A flat-sided helix beside an exposed loop asks two things of a binder: to cover nonpolar side chains, and to replace the hydrogen bonds that nearby polar groups would otherwise make with water. Such a mixed site is found on this target, a DUF4158 domain-containing protein from Hyphomicrobiales. No binding is measured here, and every structure and outcome comes from computational prediction.

Target sequence: MGLRVSLEALTGEWSLSFADIDFLNVKAAGSRLGLAVQLKFFAAYGYFCAAAEAPDEAVSYLAEQLGV

Starting nanobody (VHH): QVKLEESGGGLVQAGRSLRLSCAASEHLDDYYFLGWFRQAPGKERESVAVINTALNMTSYADSVKGRFTISRDNAKKTLYLQMNSLKPEDTAVYYCAAGDMFSTDYDSWGQGTQVTVSS

Predicted structure:
Amino acid sequence: MGLRVSLEALTGEWSLSFADIDFLNVKAAGSRLGLAVQLKFFAAYGYFCAAAEAPDEAVSYLAEQLGV
Amino acid sequence: QVKLEESGGGLVQAGRSLRLSCAASEHLDDYYFLGWFRQAPGKERESVAVINTALNMTSYADSVKGRFTISRDNAKKTLYLQMNSLKPEDTAVYYCAAGDMFSTDYDSWGQGTQVTVSS
């Protein structure tokens, strides 16, 4: 599994929709980033990620979108 | 921390079904990840089915998609694995696992239950 994400994949696979944000907003504030990572990782790869597998660029991009 | 106890394994003919149960000592929704794993003789343990309880989403190994279903009953504190259309290659010790992290790094495991599928 890749730990690297291209710029095209980042914006194409790792952007949070309004529906994603609505879903995450019902979760505890401290859980949102971790859940967002798993949500998008699953959409991209079809399984859930171990801590070591989380792509650094994607985690940072999700954090930006969530304001964290 | 949580105690997990598997049951429902046994010897079964290919093409038949089994349902595995995993009784937990604590509420299942306290854990972000719940899963079933298996280990065949001479092979490494592999993920079979995983549920993220917060996302209410599931993942399956390619070899079991369409045949196996993970589910849970929160009132009974029990995780299930419904195994249909069993094949000899499904023969393994099956384990349930639980983790309270935001990753698939599990910290609690059951003892395992043997499933043997005869041709």
């Amino acid at each position: 599994m890749g730990l690297r994400v291209s710029l095209e994949a980042l914006t194409g696979e790792w952007s949070l929709s309004f529906a994603d944000i609505d879903f995450l907003n019902v979760k505890a504030a401290g859980s949102r980033l971790g859940l967002a990572v798993q949500l998008k990782f699953f959409a991209a790869y079809g399984y859930f990620c171990a801590a070591a597998e989380a792509p650094d660029e994607a985690v940072s991009y999700l954090a930006e979108q969530l304001g964290v | 921390q949580v105690k997990l106890e598997e049951s429902g394994g046994g010897l079964v003919q290919a093409g038949r079904s089994l349902r595995l149960s995993c009784a937990a000592s604590e509420h299942l929704d306290d854990y972000y990840f719940l899963g079933w794993f298996r280990q065949a003789p001479g092979k490494e343990r592999e993920s079979v089915a995983v549920i993220n309880t917060a996302l209410n989403m599931t993942s399956y190994a390619d070899s079991v998609k369409g045949r196996f279903t993970i589910s849970r009953d929160n009132a009974k504190k029990t995780l299930y694995l419904q195994m249909n259309s069993l094949k000899p290659e499904d023969t393994a010790v099956y384990y349930c696992a639980a983790g309270d992290m935001f990753s698939t790094d599990y910290d609690s495991w059951g003892q395992g239950t043997q499933v043997t599928v005869s041709s």

Residues are numbered sequentially along each chain, not by an antibody scheme. At the start, the binder's CDR2 lies against the target's helical F23, L35, L39 and F42 and its loop residue F48, while CDR3 runs from target S31 and Q38 to the loop at C49 and A50. Each candidate is made from, and compared with, the best design so far, called the baseline.

With T104Y and D105M in CDR3, the predicted interface is less stable. Binder T104 rests against target F48 and C49 and hydrogen-bonds to the backbone of C49 and A50, whereas Y104 merely touches A50. M105 finds no steady partner, and neighbouring contacts rearrange. The lost backbone pairing is a likely cause, although the two mutations are not separated. Neither is kept.

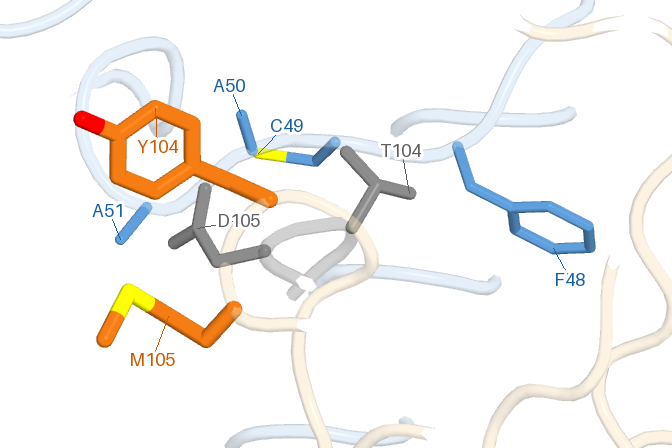
T104Y and D105M beside target F48, C49, A50 and A51, with old side chains in gray, new ones in orange and target residues in blue. Only one of the repeated predictions is pictured each time, with dashes for its possible hydrogen bonds; only those that persist from model to model count as bonds in the text.

For L55E in CDR2, predicted binding falls far behind that of the baseline. Binder L55 sits among target F23, L35, Q38 and L39, and with glutamate there the model cannot place the binder reliably. Burying a carboxylate in this largely nonpolar pocket would presumably cost hydration with little return. Leucine stays.

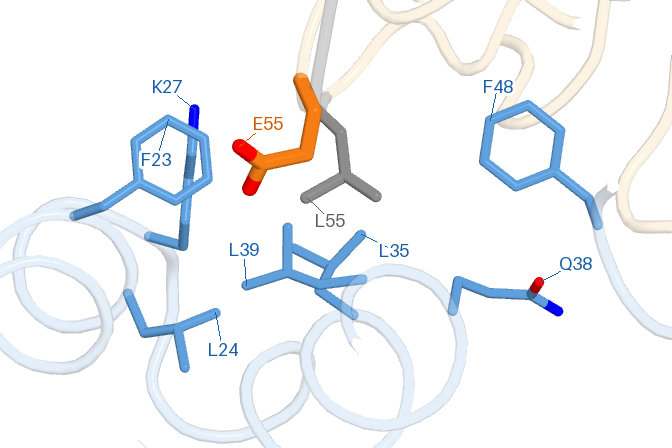
L55E, overlaid on the earlier design's pose, among target F23, L35, Q38 and L39.

The computed effect of A54D with M57L, both in CDR2, is to leave binding about as it was. Binder D54 still contacts target L35 but lacks the backbone hydrogen bond that alanine makes to K27. L57 keeps target F42 and exchanges L39 for F48. The changes may be individually small or may cancel, and the baseline stands.

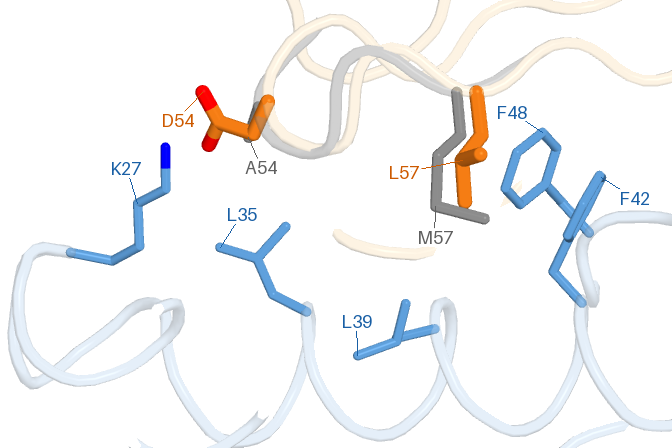
M57L and A54D near target K27, L35, L39, F42 and F48.

The Y32F variant, altered in CDR1, is expected to bind less strongly. Removing the hydroxyl ends the hydrogen bond to target S31, and the ring instead lies against S31 and L35. Binder F102 also loses touch with S31. The new nonpolar contact apparently does not repay these losses, so tyrosine is retained.

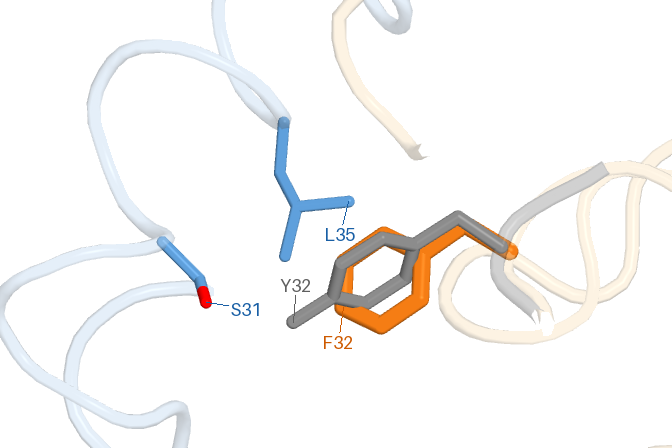
Y32F next to target S31 and L35.

After A54G and D105E, the modelled interface is more stable. Binder G54 gives up contact with target L35 but keeps the backbone hydrogen bond to K27. Where binder D105 only grazes target A50 and A51, the longer E105 hydrogen-bonds to the A51 backbone. That reach may help, but neither mutation is isolated, and the hydrogen bonds from binder Y32 and S59 drop out. Both mutations enter the baseline.

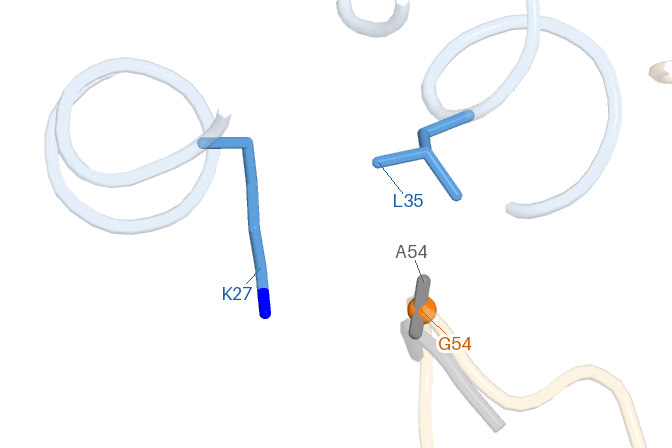
A54G beside target K27 and L35.

With F102I and S103Y in CDR3, predicted binding surpasses that of the baseline. Binder I102 trades target S31 for L35, keeping its contact with G34 and its backbone hydrogen bond to Q38. Binder S103 covers only target A50 and A51, while Y103 extends over C49 and A54 as well. A broad ring plausibly suits this patch of small side chains, though the gain belongs to the pair. Both are carried forward.

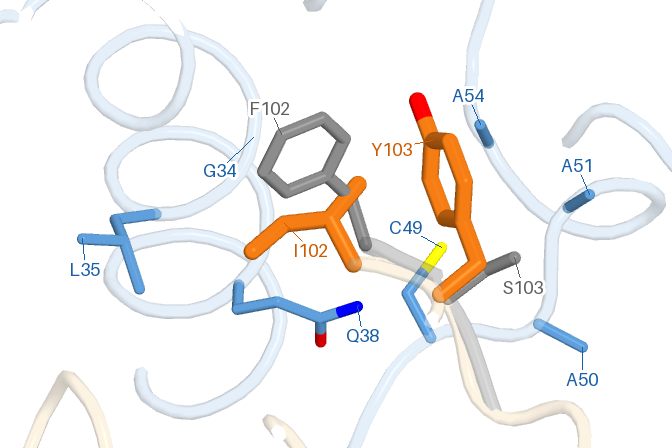
S103Y and F102I against target G34, L35, Q38, C49, A50, A51 and A54.

Together, Y32A and G54I reduce predicted binding. Binder Y32, which in this baseline again hydrogen-bonds to target S31, becomes an alanine with no lasting contact. Binder I54 leans on target K27 and L35 but loses the backbone hydrogen bond, and binder L55 slips off target L39. Either mutation could be responsible, and both are dropped.

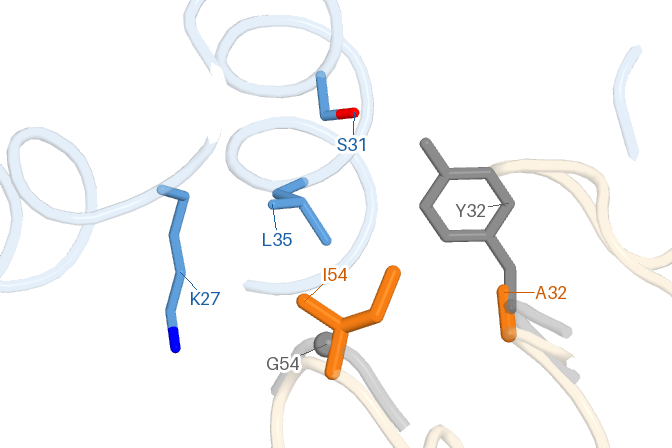
G54I and Y32A near target K27, S31 and L35.

The variant with G54D and Y103I is predicted to bind much less strongly. Binder D54 preserves the backbone hydrogen bond to target K27 and adds contact with L35. Binder I103, however, reaches only target A50 and A51, leaving C49 and A54. Because aspartate appeared tolerated earlier, the missing ring is the likelier cause. The baseline is unchanged.

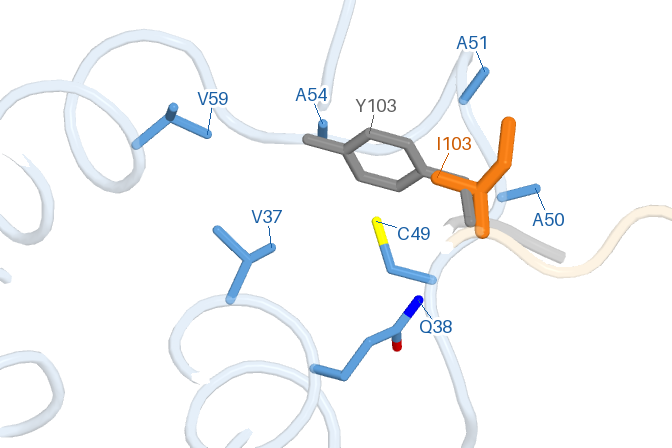
Y103I facing target C49, A50, A51 and A54.

With N52F in CDR2 and I102F in CDR3, the computed interface is far less stable. Binder F52 adds target L35 and Q38 to the F48 contact that asparagine makes, while binder L55 loses Q38. Binder F102 shifts from target L35 toward V37 and A51 and no longer hydrogen-bonds to Q38. Two added rings may crowd the area around Q38, and neither is adopted.

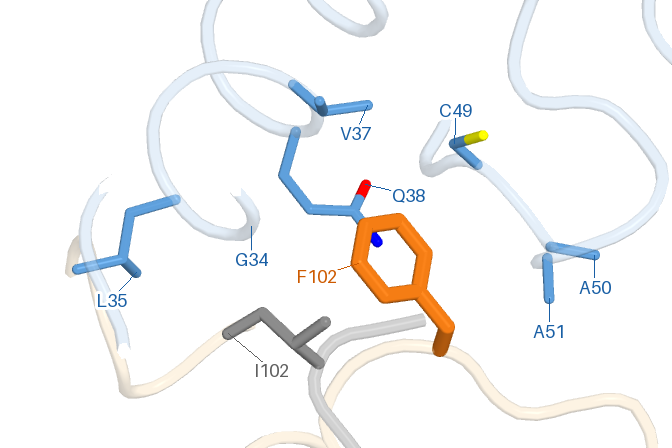
I102F among target G34, L35, V37, Q38 and A51.

Predicted binding by the V50I variant resembles that of the baseline. Valine and isoleucine at this CDR2 position both rest on target F48, so the extra carbon seems to fit without finding anything new. Valine remains.

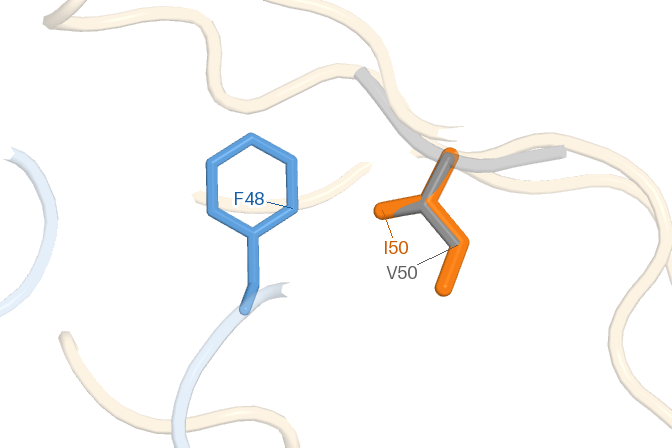
V50I against target F48.

The pair T58I and Y103K sharply reduces modelled binding. Binder position 58, in CDR2, hardly reaches target F42 and F48 with either side chain. Binder K103 retains only target A51 of the tyrosine's four partners, binder I102 leaves target L35, and binder T104 loses its hydrogen bond to target A50. A flexible, charged chain probably substitutes poorly for a ring on this uncharged patch. The pair is discarded.

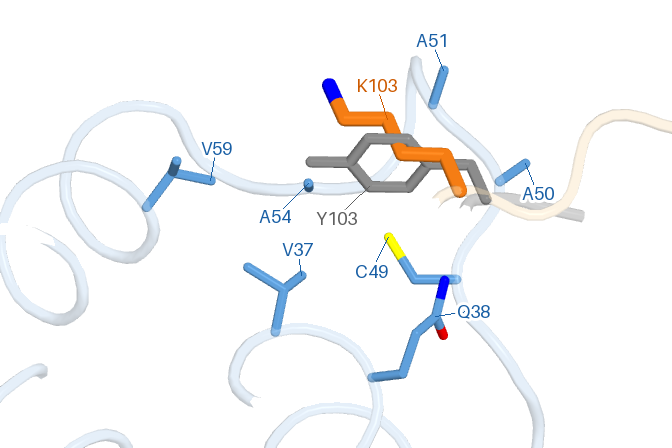
Y103K facing target C49, A50, A51 and A54.

The variant with L55F and S59N, both in CDR2, is expected to bind far more weakly. Binder F55 still meets target F23, L35 and L39, but not Q38. Binder N59 touches target F42 and F48 without the hydrogen bond that serine makes to the G46 backbone. The pocket may require leucine's shape as well as its nonpolar character, although S59N could share the cost. Neither is retained.

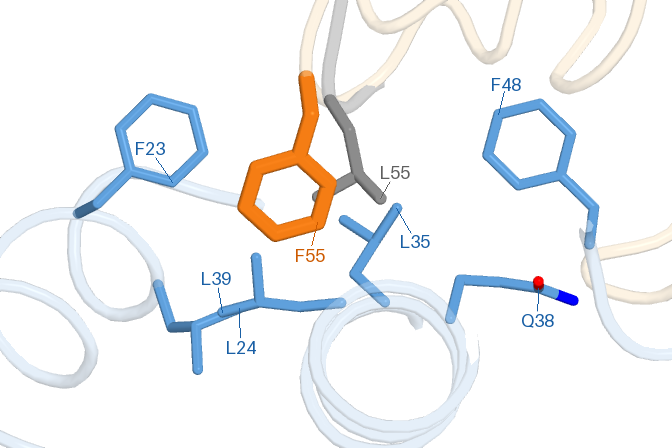
L55F among target F23, L35, Q38 and L39.

After G54E, the predicted interface is more stable. Glycine offers only its backbone hydrogen bond to target K27. Binder E54 keeps that bond, adds a salt bridge to the same lysine and lies against target L35. Glutamate seems long enough to pair its charge while its methylenes cover the leucine. This single mutation joins the baseline.

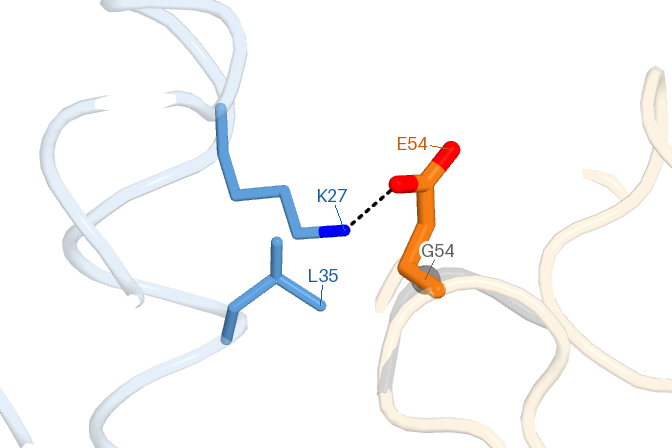
G54E beside target K27 and L35.

With L55T and Y103F, computed binding trails that of the baseline by a wide margin. No reliable arrangement emerges to replace the contacts of binder L55 in the target's F23 pocket or binder Y103 along the C49 loop. The smaller, more polar threonine may underfill the pocket, and the value of the tyrosine hydroxyl cannot be judged separately. Both mutations are set aside.

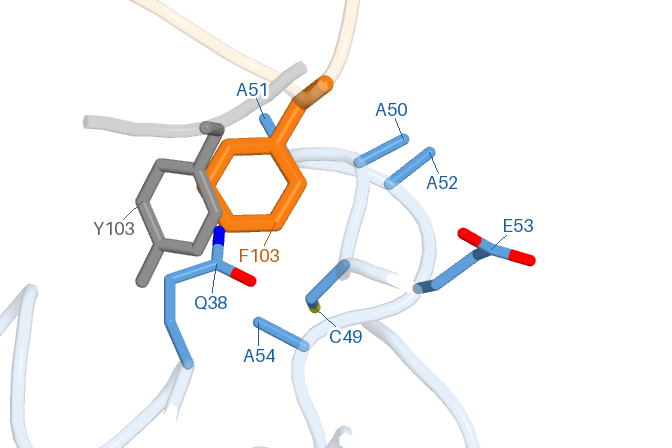
Y103F, superposed on the earlier design's pose, near target C49, A50, A51 and A54.

Combining N52V with L55A greatly reduces predicted binding. In the baseline, binder N52 contacts target F48 and binder L55 fills the adjacent pocket, but the variant's position on the target is uncertain. Alanine would leave much of that pocket empty, consistent with the other replacements of L55, while the part played by valine is unresolved. The baseline holds.

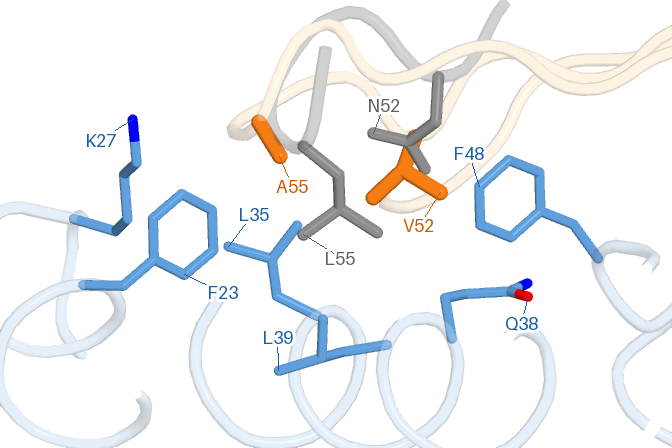
L55A and N52V near target F23, L35, Q38, L39 and F48.

The variant carrying I102F alone is predicted to bind much less strongly. Binder F102 moves to target V37, C49 and A51, and binder M101 takes over isoleucine's contacts with G34, L35 and Q38. Binder Y103 loses target C49, A51 and A54. Phenylalanine occupied position 102 at the start, beside a small serine, so the inference is that adjacent rings compete for the same surface. Isoleucine stays.

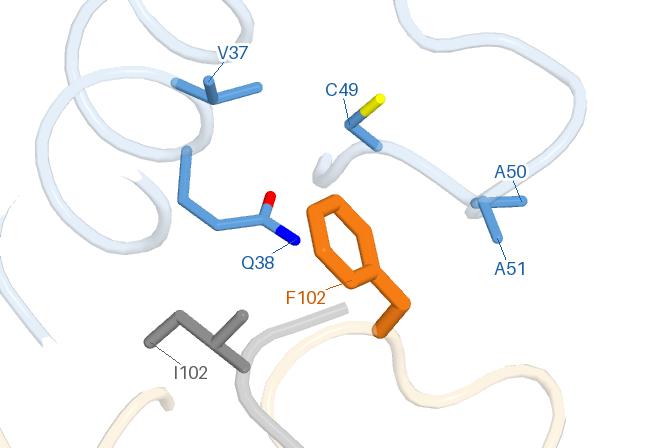
I102F near target V37, Q38, C49, A50 and A51, with the old binder overlaid on the new pose.

With Y32F and E54D, the modelled interface is less stable. Binder Y32 is only marginally in contact with target S31 in this baseline, and F32 sits against it more closely. Binder D54 keeps the K27 salt bridge and the L35 contact but loses the backbone hydrogen bond. The shorter acid may be unable to make both links to K27 here, though Y32F was also unfavorable alone. Neither is kept.

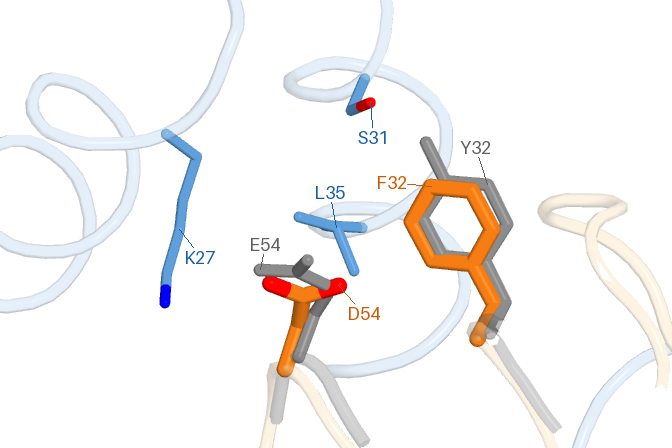
E54D and Y32F beside target K27, S31 and L35.

For E54D with Y103G, predicted binding drops far below that of the baseline. Binder D54 now touches only target L35, with both links to K27 gone. Binder G103 just brushes target Q38 and C49, uncovering the patch beneath the tyrosine. Weakening two separate parts of the interface plausibly explains the size of the loss, and both mutations are rejected.

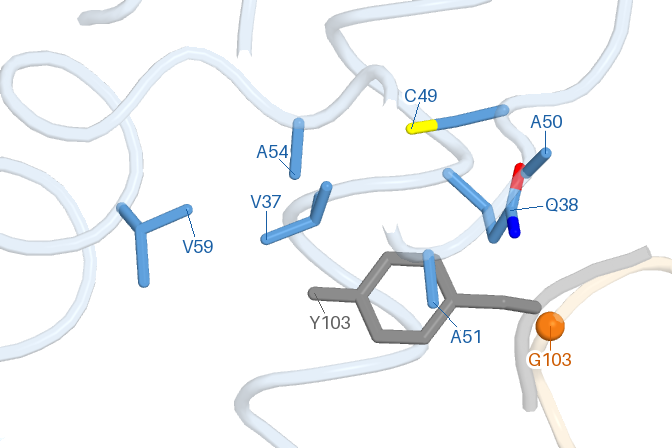
Y103G facing target Q38, C49, A50, A51 and A54.

The best design overall is the baseline established by G54E. It differs from the start by A54E, F102I, S103Y and D105E, has a confidently modelled interface and is predicted to bind far better.

Final sequence: QVKLEESGGGLVQAGRSLRLSCAASEHLDDYYFLGWFRQAPGKERESVAVINTELNMTSYADSVKGRFTISRDNAKKTLYLQMNSLKPEDTAVYYCAAGDMIYTEYDSWGQGTQVTVSS

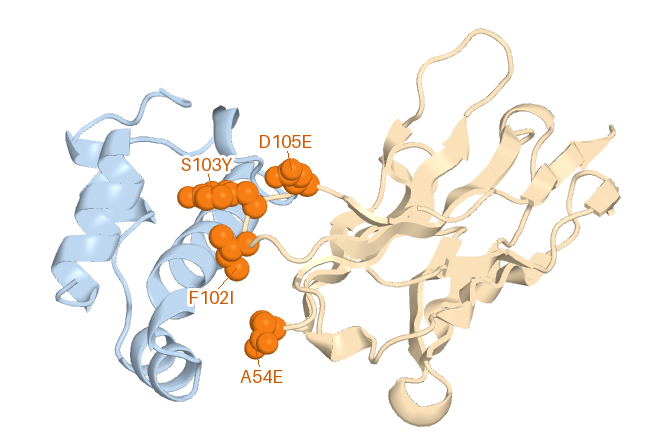
The whole final complex, with the target in pale blue, the binder in pale orange and the side chains that differ from the start as orange spheres.

Against this target, the predictions favor a closely fitted nonpolar core with polar links at its edges. In CDR2, leucine at binder position 55 fills the pocket formed by target F23, L35, Q38 and L39, and every candidate replacing it with a charged, smaller or aromatic residue fares much worse. Glutamate is preferred at binder position 54, where it engages target K27 through both backbone and side chain. Binder F33, V50, N52, M57 and S59 surround target F48, with isoleucine tolerated at 50. In CDR1, tyrosine is favored over phenylalanine at 32, although its contact is intermittent.

In CDR3, the predictions favor isoleucine at binder position 102 against target G34 and L35, tyrosine at 103 across target C49, A50, A51 and A54, and threonine at 104, paired with the target loop's backbone. Binder E105 is carried along, but it is never tested alone and is not among the final contacts. The changes to avoid are a second ring beside binder Y103, a small, branched or charged residue in its place, and added bulk that costs backbone hydrogen bonds to target K27, Q38 or C49.